# Minibinder variants against a Desulfovibrionaceae anti-sigma factor antagonist

Target sequence: MEISFNQIDEVTVVKINSQELNHVVSHDFQRQIAPLFDEKKFNIALDMSSVDFMDSMGIGTLITLRNKLMKEKGCIAMFNITDRVKKIIDIAALHKIFELYGTEEDAVEGLKQQMLA

Starting binder sequence: MTPKEEYERLVALVFERSEEIEEKDPAKHLRMMREWQNVLEAIAEGKSDEELRRLNGKLARAIN

Computed backbone of the complex, before any changes:
Amino acid sequence: MEISFNQIDEVTVVKINSQELNHVVSHDFQRQIAPLFDEKKFNIALDMSSVDFMDSMGIGTLITLRNKLMKEKGCIAMFNITDRVKKIIDIAALHKIFELYGTEEDAVEGLKQQMLA
Amino acid sequence: MTPKEEYERLVALVFERSEEIEEKDPAKHLRMMREWQNVLEAIAEGKSDEELRRLNGKLARAIN
Repeated sequence: MEISFNQIDEVTVVKINSQELNHVVSHDFQRQIAPLFDEKKFNIALDMSSVDFMDSMGIGTLITLRNKLMKEKGCIAMFNITDRVKKIIDIAALHKIFELYGTEEDAVEGLKQQMLA
Repeated sequence: MTPKEEYERLVALVFERSEEIEEKDPAKHLRMMREWQNVLEAIAEGKSDEELRRLNGKLARAIN
């Protein structure tokens, strides 16, 4: 699957260019994200605009990423969440552990504020 | 405790333990994620409280 990266100040914006985040693509996602840890880029905003479905393995992959970032005192947010994924997020209670924003600008600003805390 | 409240507690445990379980015992991790998927689908489909309690039990055992 294709993943796009863009650096905005201390925040790395990661766009997931896959319509599904599931068991088929979860290992490829993890492989492509791993270099950010080598580069010490621990503040990640996920652009979810292309993602229309997640299963438990896809959700688990995001949880694992969050946990690894937290160990490095980093943070993670999601933005541009589609209606169908929002329903999945609600059922999985992910809104209780992930910061959710409407736009890239809000996510980047929100992460900058979380970093100062 | 309602089945949805129990579910939310179990999801918090999945979140807390998922990385460790995946690293130490990938087969257990896969079983846990499959049981979680079953509960997700049951909630989305509006299954009864009795069915949710049963599935929550399976998820709880897969976490432990």

Every structure and binding outcome described here is predicted by computer rather than measured.

## The contacts around target Ser56, Lys71 and Ile91

Does pairing Glu19→Leu with Met33→Arg strengthen the binder's predicted hold on the target? No, predicted binding gets far weaker, and the starting design remains the incumbent, the best so far. Binder Glu19 forms a salt bridge with target Lys71, while binder Met33 rests against target Ser56 and Met57. The mutant cannot be placed reliably. Losing the charge pair or putting a charge in methionine's place could each be responsible.

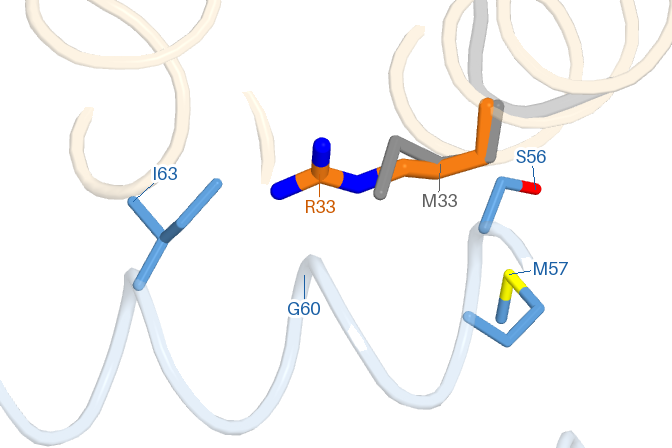
Met33→Arg beside target Ser56, Met57, Gly60 and Ile63, with the old side chain gray, the new one orange and target residues blue. These views use one predicted model apiece and draw its polar contacts as dashes; only those that persist from model to model count as bonds in the text.

Is predicted binding preserved in the mutant with Tyr7→Trp and Gln37→His? No, it is greatly reduced. Binder Tyr7 and Gln37 hydrogen-bond to the target backbone at Ile91 and Ser56, respectively. Such bonds need precise geometry, which the new rings may not supply, but there is no dependable model of this complex to check.

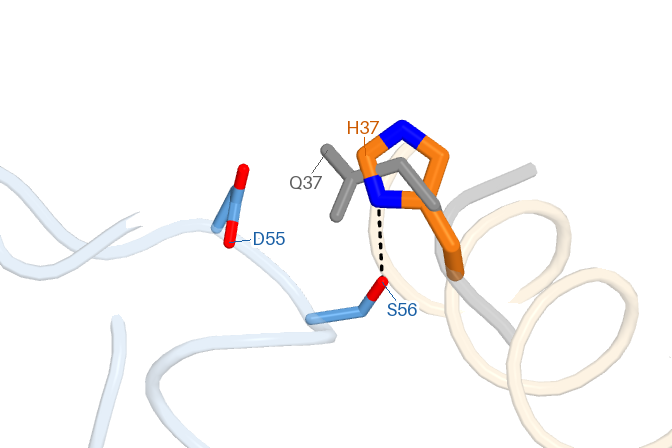
Gln37→His beside target Asp55 and Ser56.

Does Gln37→Glu undermine what the incumbent already does well? Yes, it severely undermines predicted binding. Like glutamine, the glutamate touches target Asp55 and hydrogen-bonds to the backbone of target Ser56. Since these contacts survive, the likely cause is repulsion between the new negative charge and the aspartate.

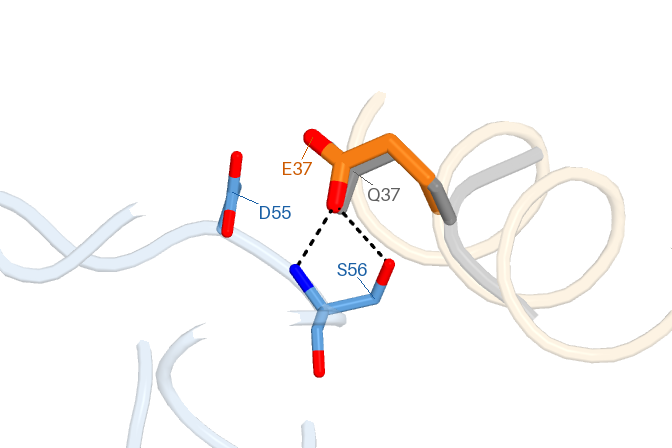
Gln37→Glu beside target Asp55 and Ser56.

Might the mutant with Leu40→Tyr and Ala44→Val be expected to bind more poorly? Yes, far poorer binding is expected. Binder Leu40 nestles against target Ser56, Ile91 and Ala92, and binder Ala44 grazes that same isoleucine. Both swaps add bulk and may crowd this patch, although the mutant's placement is uncertain.

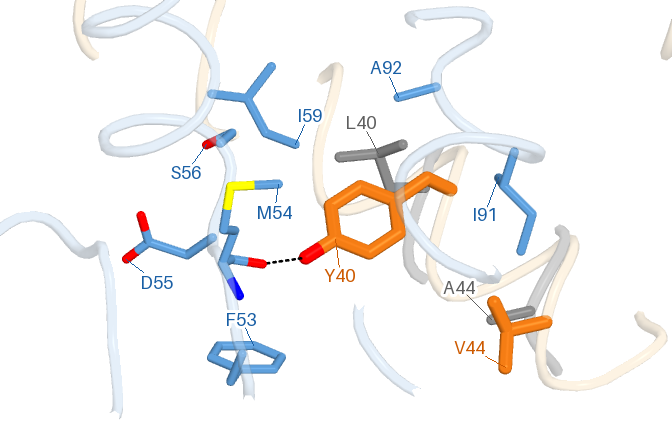
Leu40→Tyr and Ala44→Val near target residues including Ser56, Ile59, Ile91 and Ala92.

Should the mutant with Val11→Tyr and Trp36→Ile bind worse than the incumbent? Yes, it is predicted to be far worse. Binder Trp36 spreads across target Ser56, Ile59 and Ile63, while binder Val11 only brushes target Ala92. No reliable complex emerges, so lost coverage at position 36 and crowding at 11 both remain possible explanations.

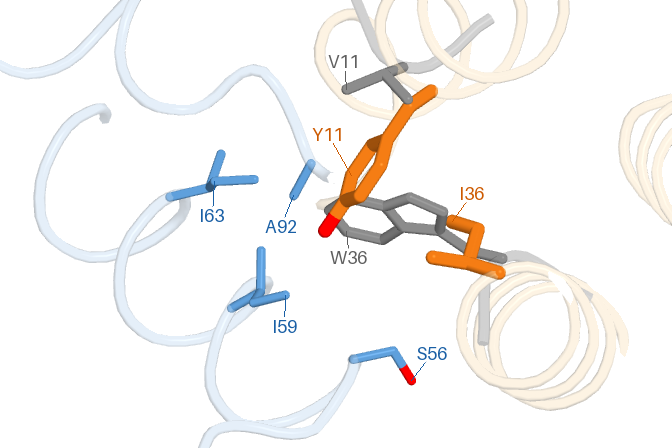
Trp36→Ile and Val11→Tyr with target Ser56, Ile59, Ile63 and Ala92.

## The fringe of the interface and beyond

Does Glu22→Asp strengthen the binder's modelled grip? No, predicted binding stays roughly where it was, and the incumbent stands. Glu22, on the binder's first helix, just reaches target Gln30 and Thr64. The shorter aspartate makes no lasting contact, suggesting that these glancing touches contribute little.

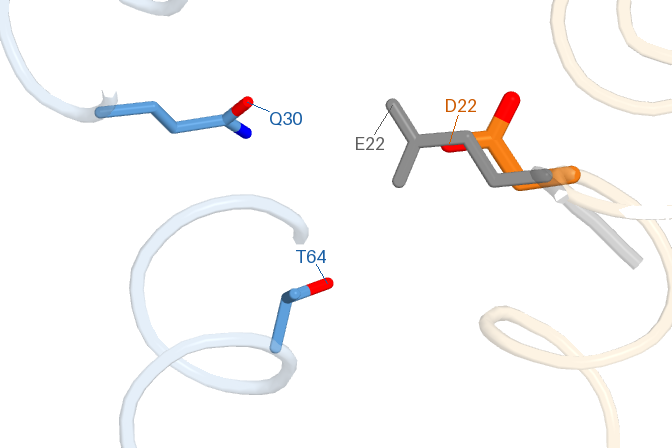
Glu22→Asp near target Gln30 and Thr64.

Is predicted binding preserved in the Val11→Ala mutant? It is preserved and improved, making this the new incumbent. Alanine, like valine, only skims target Ala92. However, binder Tyr7 shifts its hydrogen bond from the backbone of target Ile91 to that of Ala92, and now leans on that residue too. A smaller side chain may let the first helix settle more comfortably.

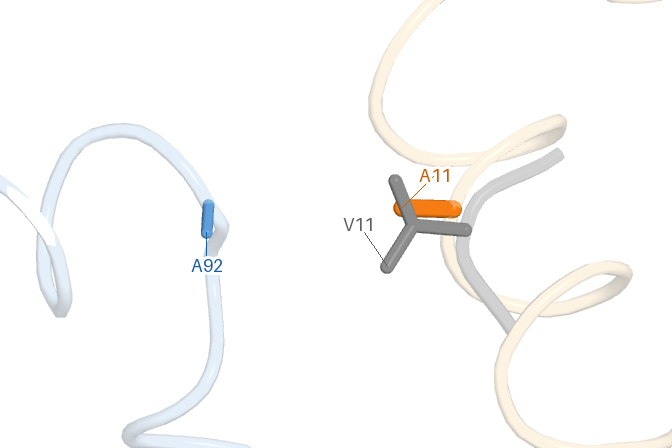
Val11→Ala beside target Ala92.

Does Glu50→Ala undermine the incumbent's strengths? No, the mutant keeps pace in predicted binding, though the swap is not carried forward. Position 50 lies on the binder's third helix, and neither side chain makes sustained contact with the target.

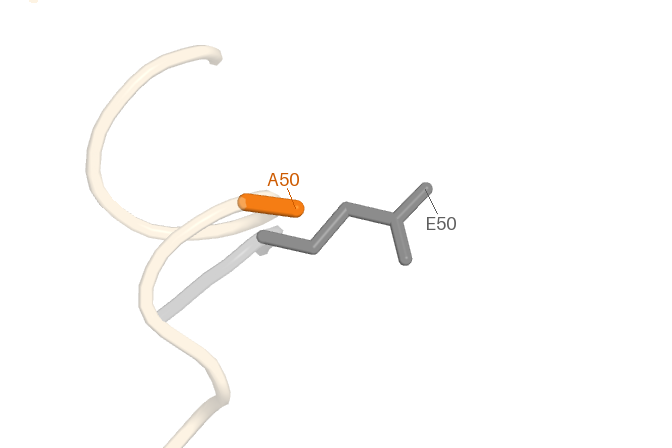
Glu50→Ala, with no target residue close enough to draw.

## The target's Ile91–Ala92 patch, Met57 and Lys71

Might the Leu40→Ile mutant be expected to bind more poorly? Yes, poorer binding is expected. Isoleucine keeps contact with target Ile91 but loses Ala92, which binder Trp36 now touches. Binder Tyr7 leaves target Ala92 for its earlier hydrogen bond, and binder Glu8 loses a salt bridge to target Lys96. Branching closer to the backbone seems to disturb how both helices sit.

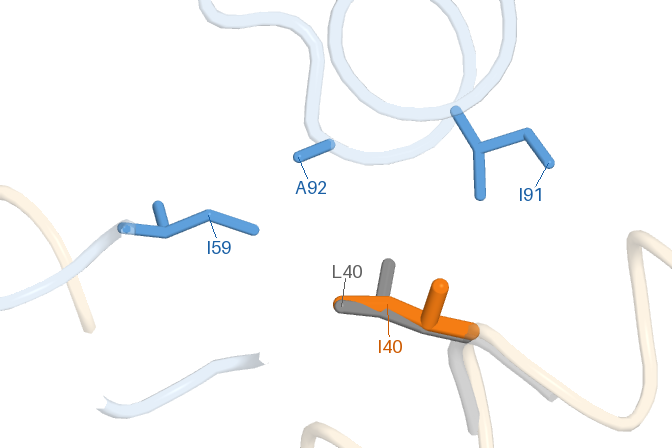
Leu40→Ile beside target Ile59, Ile91 and Ala92.

In deciding what to keep, should we expect worse binding from Met33→Gln with Leu40→Phe? Yes, the prediction is far worse than for the incumbent. One swap puts a polar group where the binder meets target Met57, and the other enlarges the side chain facing target Ile91 and Ala92. The mutant has no trustworthy placement, and this pair alone cannot separate their effects.

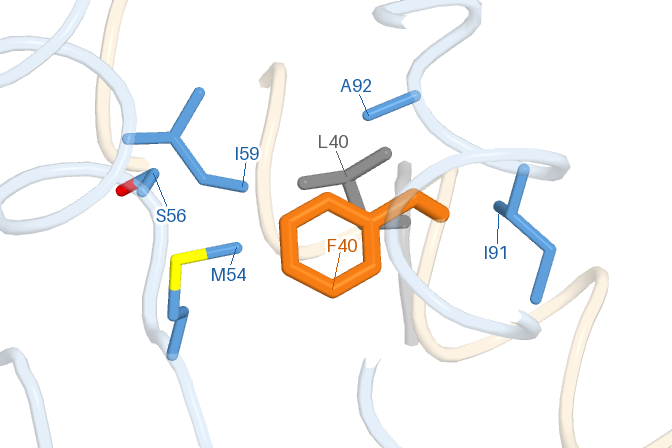
Leu40→Phe among target Met54, Ser56, Ile59, Ile91 and Ala92.

Does Glu19→Arg strengthen the predicted hold on the target? No, computed binding gets far weaker. The swap replaces the negative partner of target Lys71 with a positive residue, close to target Lys68 as well. The new contacts are uncertain, but this and the earlier mutant containing Leu19 both fit a need for the salt bridge.

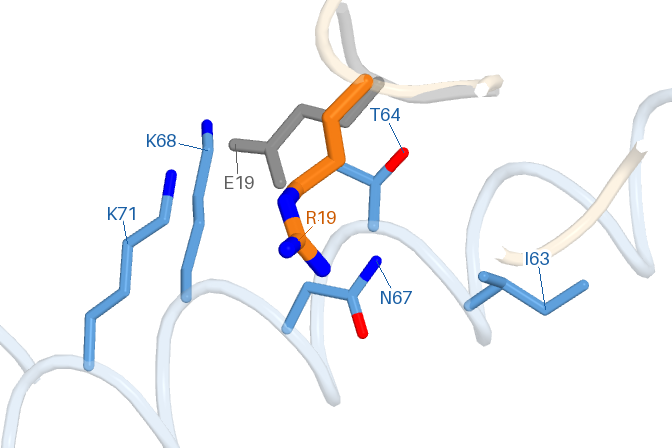
Glu19→Arg, laid onto the earlier design's pose, near target Ile63, Thr64, Asn67, Lys68 and Lys71.

Is predicted binding preserved with Leu40→Phe alone? No, it is sharply reduced, even without the swap at binder position 33. The ring keeps target Ile91 and Ala92 and adds Ile59, while binder Gln37 gains contacts with target Ser56. These gains do not explain the loss. With the tyrosine and isoleucine mutants, the result suggests a site suited to leucine's shape.

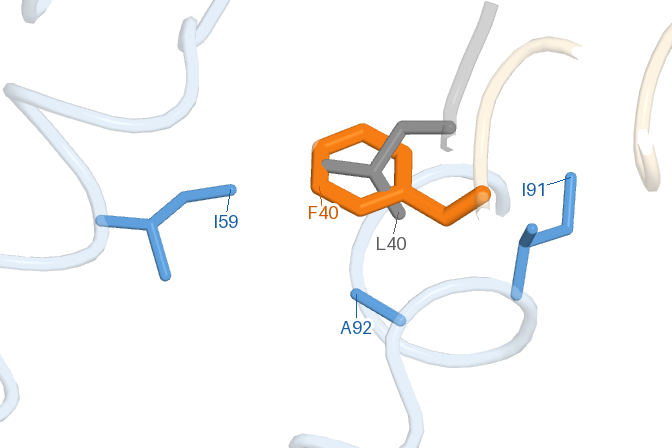
Leu40→Phe beside target Ile59, Ile91 and Ala92.

Does combining Tyr7→Ile and Met33→Gln undermine what the incumbent does well? Yes, predicted binding suffers badly. Isoleucine lacks the hydroxyl that bonds to the backbone of target Ala92, and glutamine is a more polar neighbor for target Met57. Either could matter, and the modelling settles on no convincing complex.

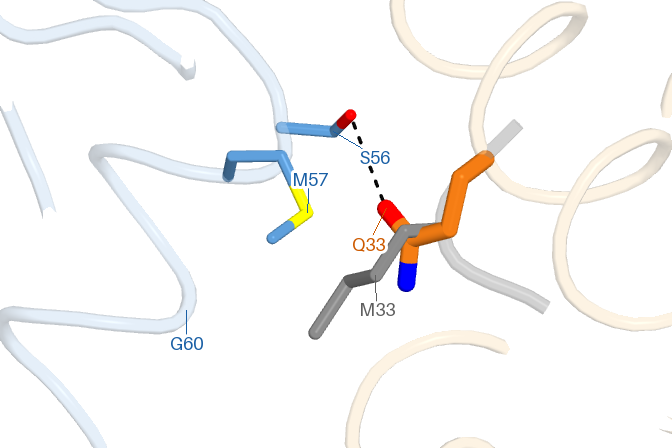
Met33→Gln near target Ser56, Met57 and Gly60.

## Along the binder's first helix

Might the mutant with Met1→Ser and Val14→Ile be expected to bind more poorly? No, it is predicted to bind better, and both swaps join Ala11 in the incumbent. Neither position, at the binder's tip or within its first helix, holds a steady contact with the target before or after. The contacts leave the gain unexplained, and neither swap can take sole credit.

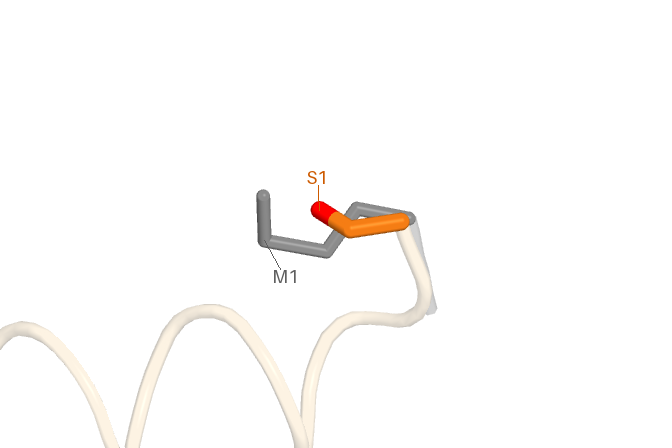
Met1→Ser, with no target residue close enough to draw.

Should the Phe15→Tyr mutant bind worse than the incumbent? Yes, worse binding is predicted. Binder Phe15 sits among target Ile63, Ala93, Leu94 and Ile97. Tyrosine adds a hydrogen bond to the backbone of target Ala92 but loses contact with Ala93. The binder's backbone bond to target Asn67 also goes, and binder Trp36 leaves target Ile63. Accommodating the hydroxyl may cost more than its bond returns.

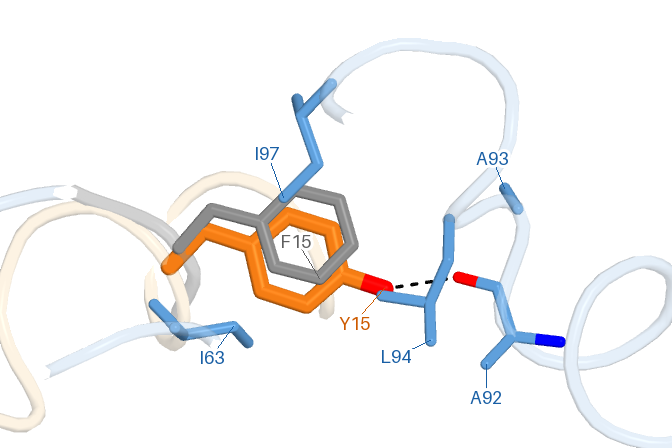
Phe15→Tyr among target Ile63, Ala92, Ala93, Leu94 and Ile97.

Does Ala11→Met strengthen the binder's computed grip? No, predicted binding gets much weaker. Methionine presses on target Ala92, which alanine only brushes, and binder Phe15 loses contact with target Ala93. The longer side chain may prop the helix away, consistent with alanine outperforming valine and with the poor mutant containing Tyr11.

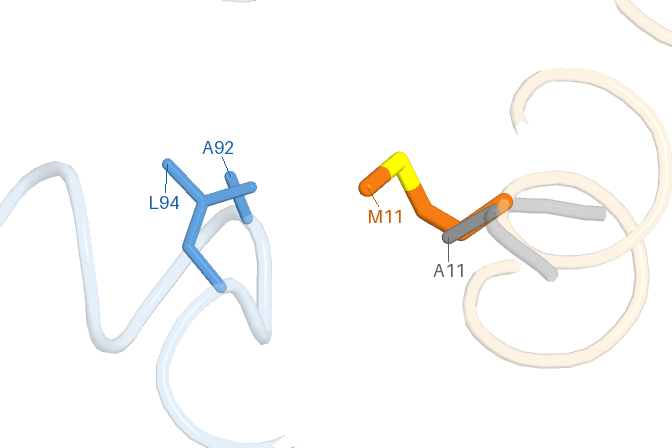
Ala11→Met beside target Ala92 and Leu94.

Is predicted binding preserved in the Ala12→Glu mutant? Yes, it is essentially preserved, and the incumbent keeps alanine. Glutamate forms a salt bridge with target Lys96 where alanine has no regular partner. The bridge may add little because water competes for exposed charges.

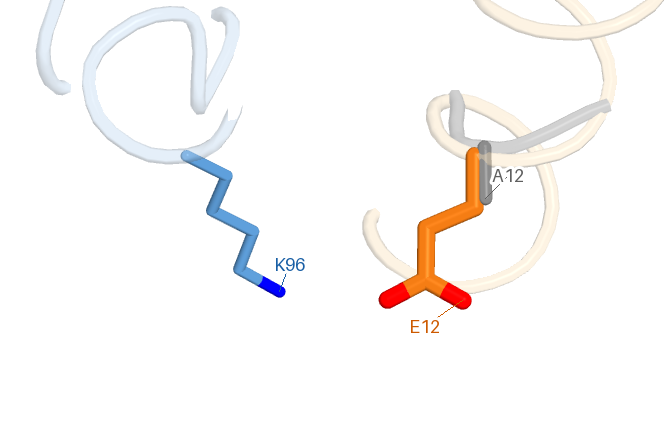
Ala12→Glu beside target Lys96.

Does Ser18→Val undermine what the incumbent already does well? No, it builds on it, improving predicted binding, and the swap is kept. Serine has no persistent target contact, whereas valine lies against target Ile63. Binder His29 also gains contact with target Met57. Valine plausibly extends the nonpolar surface formed by binder Phe15, one helical turn away.

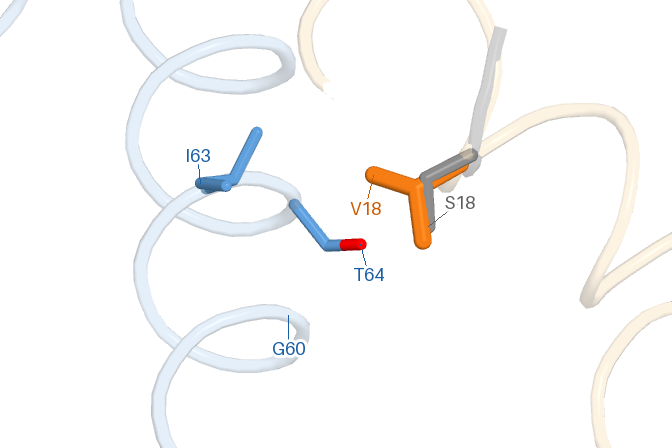
Ser18→Val near target Gly60, Ile63 and Thr64.

## The whole interface

The best design overall carries Met1→Ser, Val11→Ala, Val14→Ile and Ser18→Val. It is predicted to bind far better than the start, with a confidently modelled interface.

Final binder sequence: STPKEEYERLAALIFERVEEIEEKDPAKHLRMMREWQNVLEAIAEGKSDEELRRLNGKLARAIN

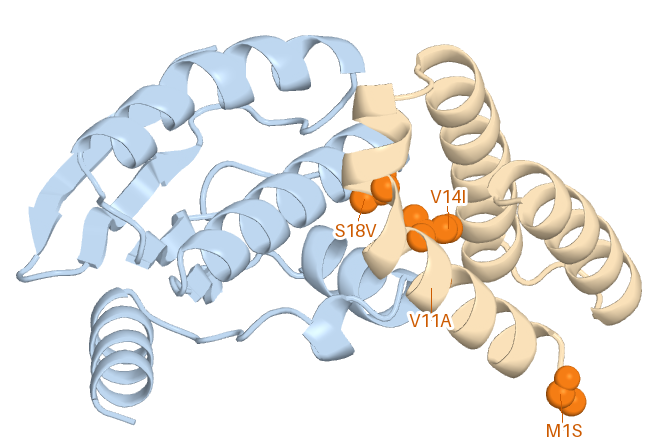
The final complex, with the target pale blue, the binder pale orange and side chains that differ from the start as orange spheres.

The predictions favor a closely fitted nonpolar center. On the binder's first helix, that means phenylalanine at 15 and valine at 18 against target Ile63, with a small alanine at 11. On the second, it means leucine at 40 against target Ile91 and Ala92. Binder Met33, Trp36 and Ile43 add to this surface, though no mutant isolates their contributions.

Around that center, the favored design has a negative glutamate at 19 for target Lys71 and a neutral glutamine at 37 beside target Asp55. It also retains Tyr7 bonded to the target backbone and Glu8 paired with target Lys96. The predictions argue against bulk at binder position 11, a hydroxyl on the ring at 15, positive charge at 19, negative charge at 37, and aromatic rings or isoleucine at 40. On this target, they favor matching shape and charge over simply adding contacts.